# Nanobody mutations at a strand and helix site on MLP328

A tyrosine on the N-terminal strand of MLP-like protein 328 (MLP328), from Arabidopsis thaliana, marked the site examined here, where the strand runs beside a helix bearing methionine and lysine side chains. The binder was a nanobody (VHH). All structures and binding outcomes were computed, and none was tested by experiment.

Target sequence: MATSGTYVTEVPLKGSAEKHYKRWRSENHLFPDAIGHHIQGVTIHDGEWDSHGAIKIWNYTCDGKPEVFKERREIDDENMAVTFRGLEGHVMEQLKVYDVIFQFIQKSPDDIICKITMIWEKQNDDMPEPSNYMKFVKSLAADMDDHVLKA

Starting nanobody: AVQLQASGGGFVQPGGSLRLSCAASGFTFSDYMMGWFRQAPGKEREFVSAISWSGDSTYYADSVKGRFTISRDNSKNTVYLQMNSLRAEDTATYYCAADEWITYSTPKEYDYWGQGTQVTVSS

Residues are numbered sequentially along each chain, without an antibody numbering scheme. In the starting model, the binder's CDR3 followed the target strand from S4 to T9 and reached the helix, while CDR2 met target E10, P12 and K107. Each design was built on, and compared with, the best one so far, termed the baseline.

## CDR3 along the strand and helix

Design 1, combining M33A, W101Y and Y104W, was predicted to weaken binding slightly. In the baseline, binder M33 in CDR1 rested against target T9. In CDR3, Y104 lay on target V8, and W101 bridged the target's strand (Y7, T9) and helix (S131, M134, K135). Tyrosine may span that gap less fully than tryptophan, but the variant could not be placed reliably and no mutation was isolated. The baseline was retained.

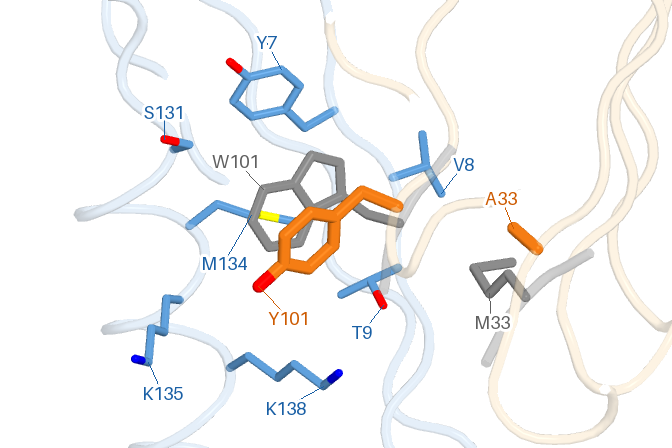
Binder mutations W101Y and M33A, with old side chains in gray, new ones in orange and target residues, including Y7, T9, M134 and K135, in blue. In every panel, a dashed line is a polar contact in that particular model; the discussion ignores those that don't recur across predictions.

With M33A and S105D, design 2 ended up binding better in the prediction. A33 gave up the contact with target T9. In CDR3, S105 had only grazed target T6, whereas D105 lay against G5 and hydrogen-bonded to the backbone and side chain of T6, as suits a carboxylate acceptor. Elsewhere, binder S54 gained a hydrogen bond to target E10, W101 reached K138 and Y104 met T6, while binder E100 lost its bonds to T9 and K138. Either mutation could have been responsible, and both were carried forward.

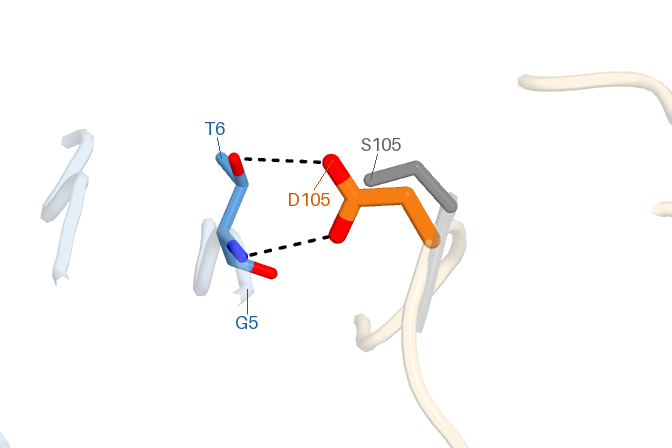
Binder mutation S105D beside target G5 and T6.

In design 3, the computed effect of E100D and D105S was to leave binding about as it was. Glutamate and the shorter aspartate at CDR3 position 100 both made only marginal contact with target T9 and K138. S105 reproduced the contacts of D105 with target G5 and T6, suggesting that they did not require a charge. Neither mutation was kept.

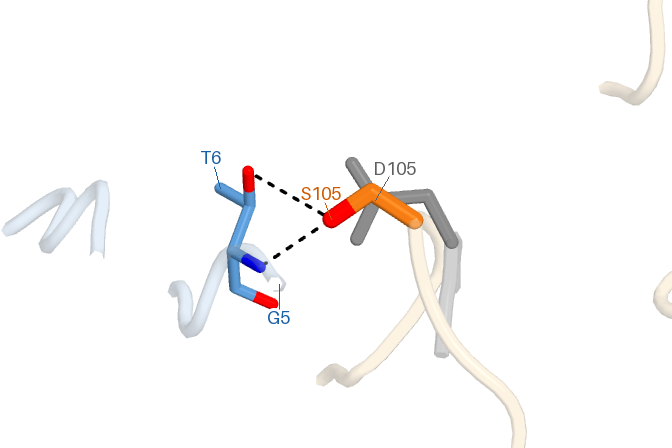
Binder mutation D105S beside target G5 and T6.

Design 4, carrying W101L and D105S, showed a large loss in predicted affinity. Binder W101 had touched target Y7, T9, S131, M134, K135 and K138, but the variant yielded no dependable model of the complex. Since D105S was tolerated in design 3, W101L was the likelier cause: a compact, branched leucine probably could not cover the surface reached by a broad indole ring. The baseline stood.

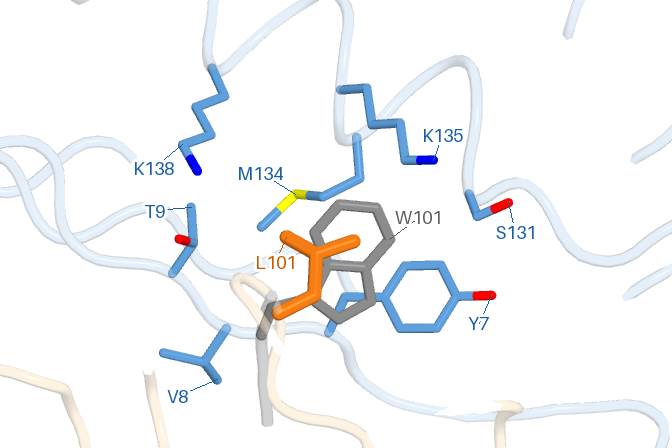
Binder mutation W101L among target Y7, T9, S131, M134, K135 and K138.

In design 5, D105N alone was predicted to help binding. The neutral amide only brushed target S4, G5 and T6, giving up the hydrogen bonds made by aspartate. However, binder Y104 gained a backbone-to-backbone hydrogen bond with target T6, and binder K108 came against target E129. Loosening position 105 may have let the neighboring backbone pair better with the strand. This design, with A33 and N105, became the baseline.

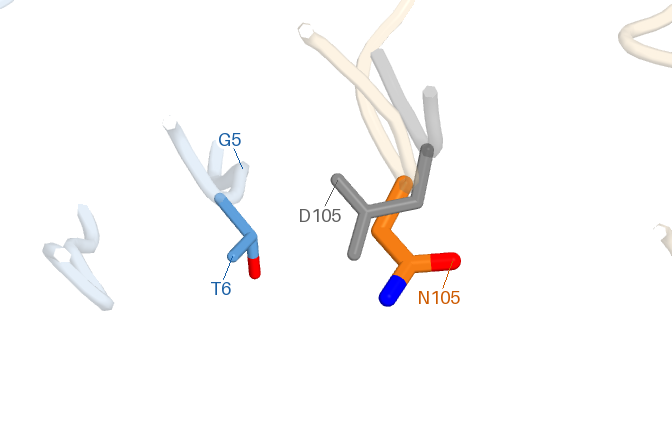
Binder mutation D105N beside target G5 and T6.

## The strand face and the surrounding loops

Introduced into the baseline as design 6, D56E and Y104Q impaired modelled binding. In CDR2, D56 had formed a salt bridge with target K107 while lying near the like charge of target E10. E56 kept the bridge without that close approach. Q104 preserved the backbone bond to target T6 but lost the tyrosine's packing there. Binder T106 and K108 also lost contacts, although E100 regained its bonds to target T9 and K138. Removal of the aromatic ring was a plausible but unseparated cause, and both mutations were dropped.

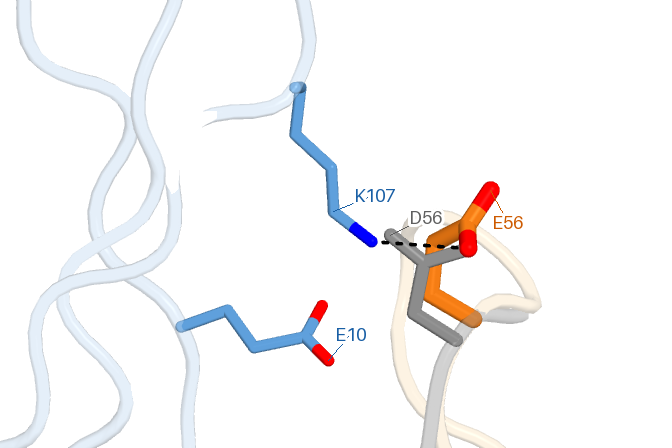
Binder mutation D56E with target E10 and K107.

In design 7, I102Y and N105S were predicted to weaken binding greatly. In CDR3, I102 had both paired its backbone with target V8 and packed against it, whereas N105 had made little contact. No reliable binding geometry emerged for the variant. A bulky tyrosine may have disrupted the close strand pairing that isoleucine allowed. The baseline was unchanged.

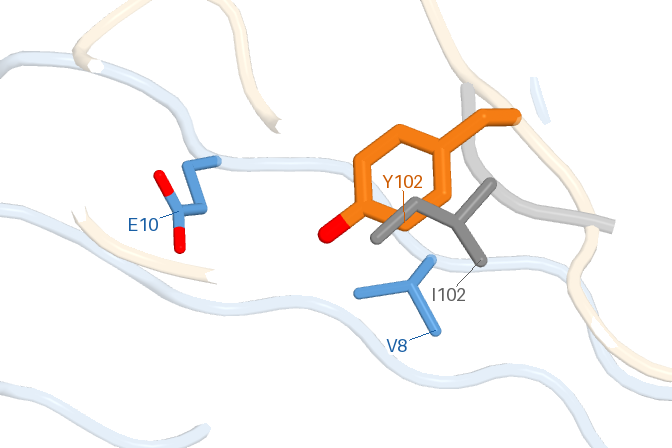
Binder mutation I102Y with target V8 and E10.

As for D31E and N105S, design 8 was predicted to bind about as well as the baseline. Position 31 in CDR1 made no lasting target contact with either acid. S105 settled against target G5, which N105 had only skimmed, while binder T106 lost G5 and K108 lost E129. The mutations were not adopted, but their tolerance pointed to I102Y as the main liability in design 7.

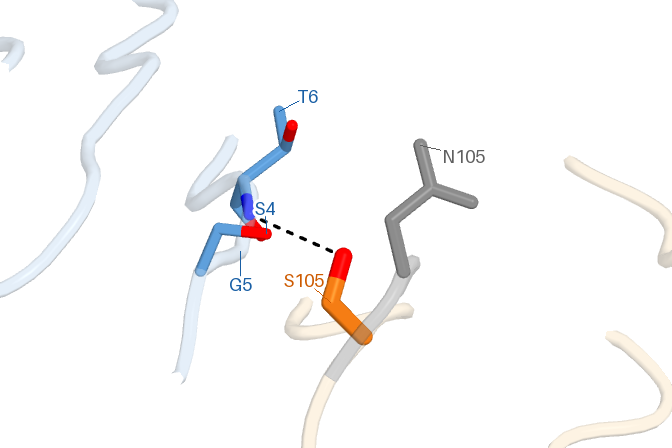
Binder mutation N105S beside target S4, G5 and T6.

The effect of W101F and N105S in design 9 was to reduce predicted binding. F101 retained target T9, M134 and K135 but no longer reached Y7, S131 or K138. S105 hydrogen-bonded to the backbone of target S4 and T6, yet binder Y104 and T106 lost their own bonds to that stretch. Together with the tyrosine and leucine variants, this suggested that the site favored the full size of tryptophan over aromatic or hydrophobic character alone. The baseline was retained.

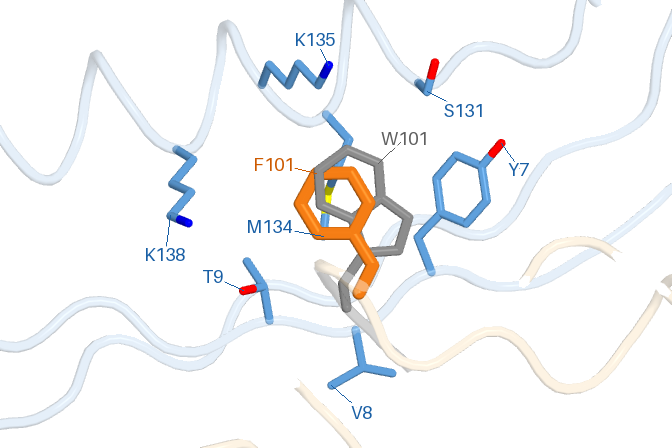
Binder mutation W101F among target Y7, T9, S131, M134, K135 and K138.

## The rim of the interface

In design 10, N105S with K108Y was predicted to help binding. S105, like N105, made only glancing contact near the target's N-terminus. In CDR3, K108 had leaned on target E129, whereas Y108 had no persistent partner. Binder Y59, W101 and T106 lost contacts with target V8, T9 and S4, respectively, and binder E109 approached the like charge of E129, so these changes did not explain the gain. Design 8 hinted that K108Y mattered more than N105S. Both entered the baseline.

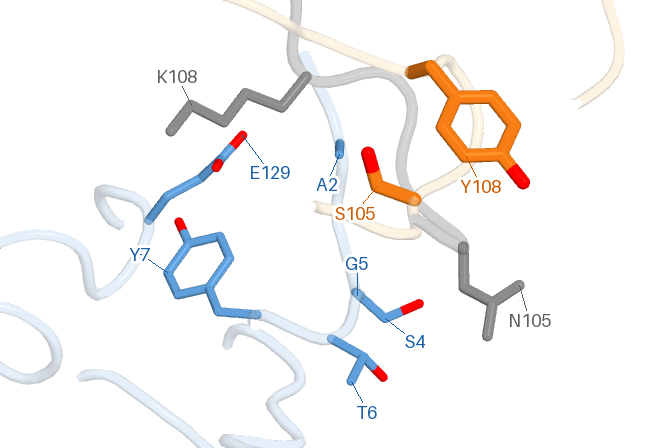
Binder mutations N105S and K108Y with target residues including A2, S4, G5 and E129.

Applied to this baseline, S57T, T103R and Y108K (design 11) impaired computed binding. T57 in CDR2 kept the serine's hydrogen bond to target E10, and position 108 remained out of steady contact. In CDR3, R103 preserved the threonine's packing against target Y7 and added hydrogen bonds to Y7 and S131 and a salt bridge with E129, while binder Y104 lost its packing on target T6. The new bonds may not have repaid the cost of desolvating and ordering an arginine, though the other mutations could also have contributed. None was kept.

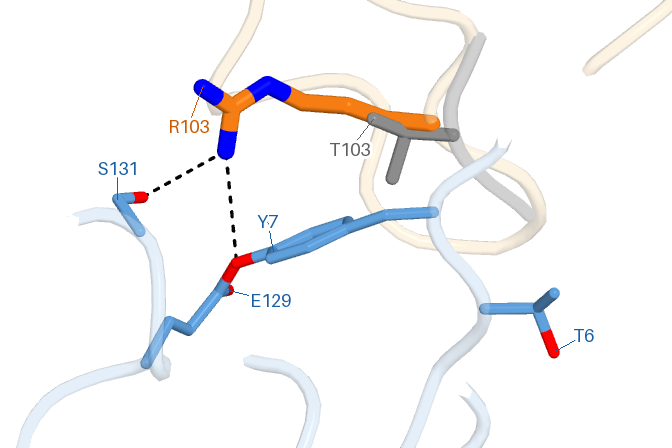
Binder mutation T103R with target T6, Y7, E129 and S131.

Design 12, comprising D31E, T103R and S105N, was predicted to weaken binding. Position 31 stayed clear of the target and position 105 remained marginal, while R103 again engaged target Y7, S131 and E129. Because Y108 was present here, and E31 and N105 had been tolerated earlier, arginine was the likeliest cause despite its added bonds. The baseline stood.

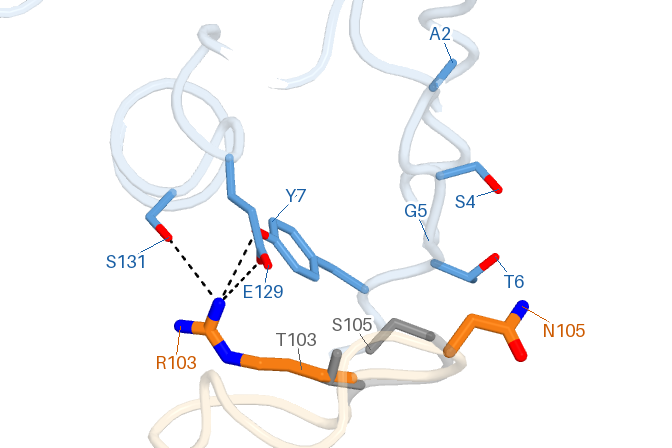
Binder mutations T103R and S105N with target residues including S4, G5, Y7, E129 and S131.

With D31Y and Y108K, design 13 ended up binding far worse in the prediction. Neither position held a stable target contact before or after. Binder W101 regained target T9 and lost K138, but the contacts offered no clear account of so large a drop. Both mutations were discarded.

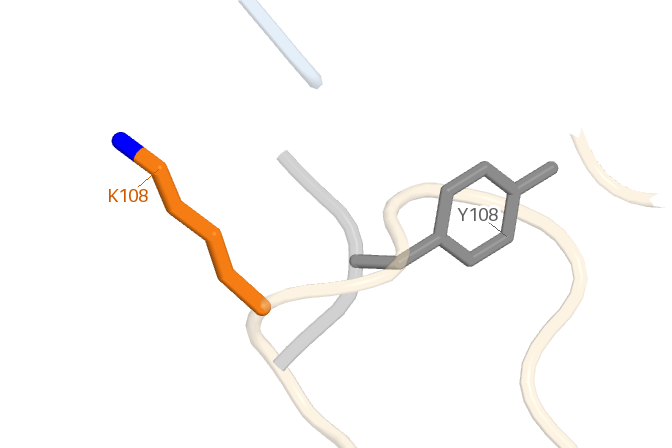
Binder mutation Y108K, with the old binder overlaid on the new pose and no target residue near enough to draw.

In design 14, Y59W and Y108K sharply reduced predicted binding. Y59 in CDR2 had sat at the fringe of target V8 and K115, and Y108 had made no steady contact. The variant could not be positioned with confidence. Tryptophan may have crowded that edge, but every design restoring K108 had fared worse, so the cause remained unresolved. The baseline was retained.

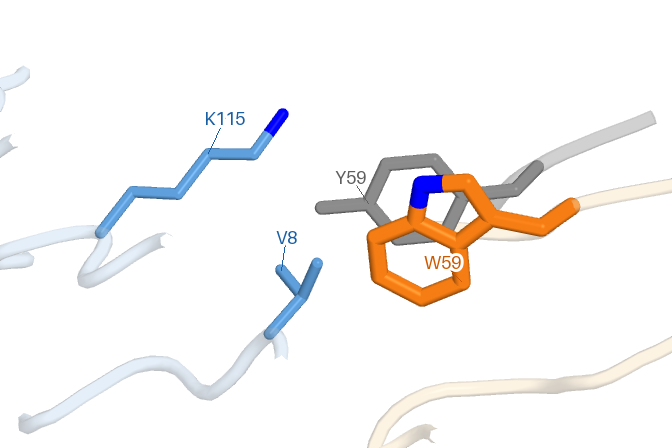
Binder mutation Y59W with target V8 and K115.

## The whole interface

Design 10 was the best overall. Its predicted binding was far better than that of the starting nanobody, and its interface was modelled with moderate confidence. Because position 105 had returned to serine, it differed from the start only by M33A and K108Y, neither of which made steady target contact.

Final nanobody: AVQLQASGGGFVQPGGSLRLSCAASGFTFSDYAMGWFRQAPGKEREFVSAISWSGDSTYYADSVKGRFTISRDNSKNTVYLQMNSLRAEDTATYYCAADEWITYSTPYEYDYWGQGTQVTVSS

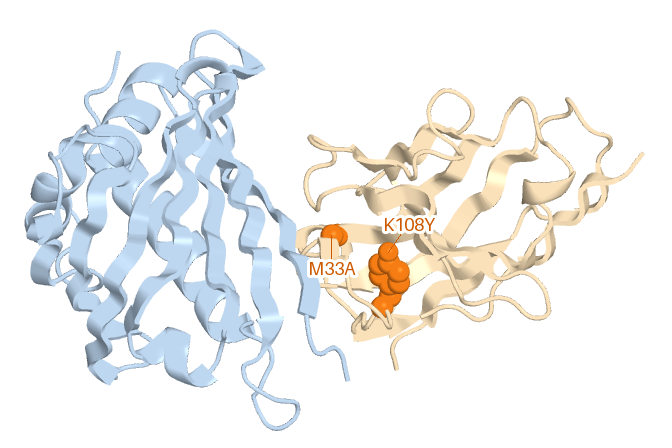
The final complex, with the target in pale blue, the binder in pale orange and side chains that differ from the start as orange spheres.

The predictions favored a binder whose CDR3 paired with the target strand, I102 with V8 and Y104 with T6, while a tryptophan at 101 spanned target Y7 and the helix. In CDR2, the small hydroxyl side chains of S52, S54 and S57 hydrogen-bonded to target E10, and W53 covered target P12. Binder E100 formed a salt bridge with target K135, and E109 met the target's N-terminus.

The preferred binder side chains were isoleucine at 102, compact threonine at 103 and tyrosine at 104, with small polar residues accepted at 105 and asparagine preferred there to aspartate. Alanine at 33 and tyrosine at 108 accompanied predicted gains, perhaps through effects on loop shape. Although mostly tested in combination, the changes the predictions disfavored were smaller residues at 101, arginine at 103, glutamine at 104 and larger aromatic residues at 31, 59 or 102.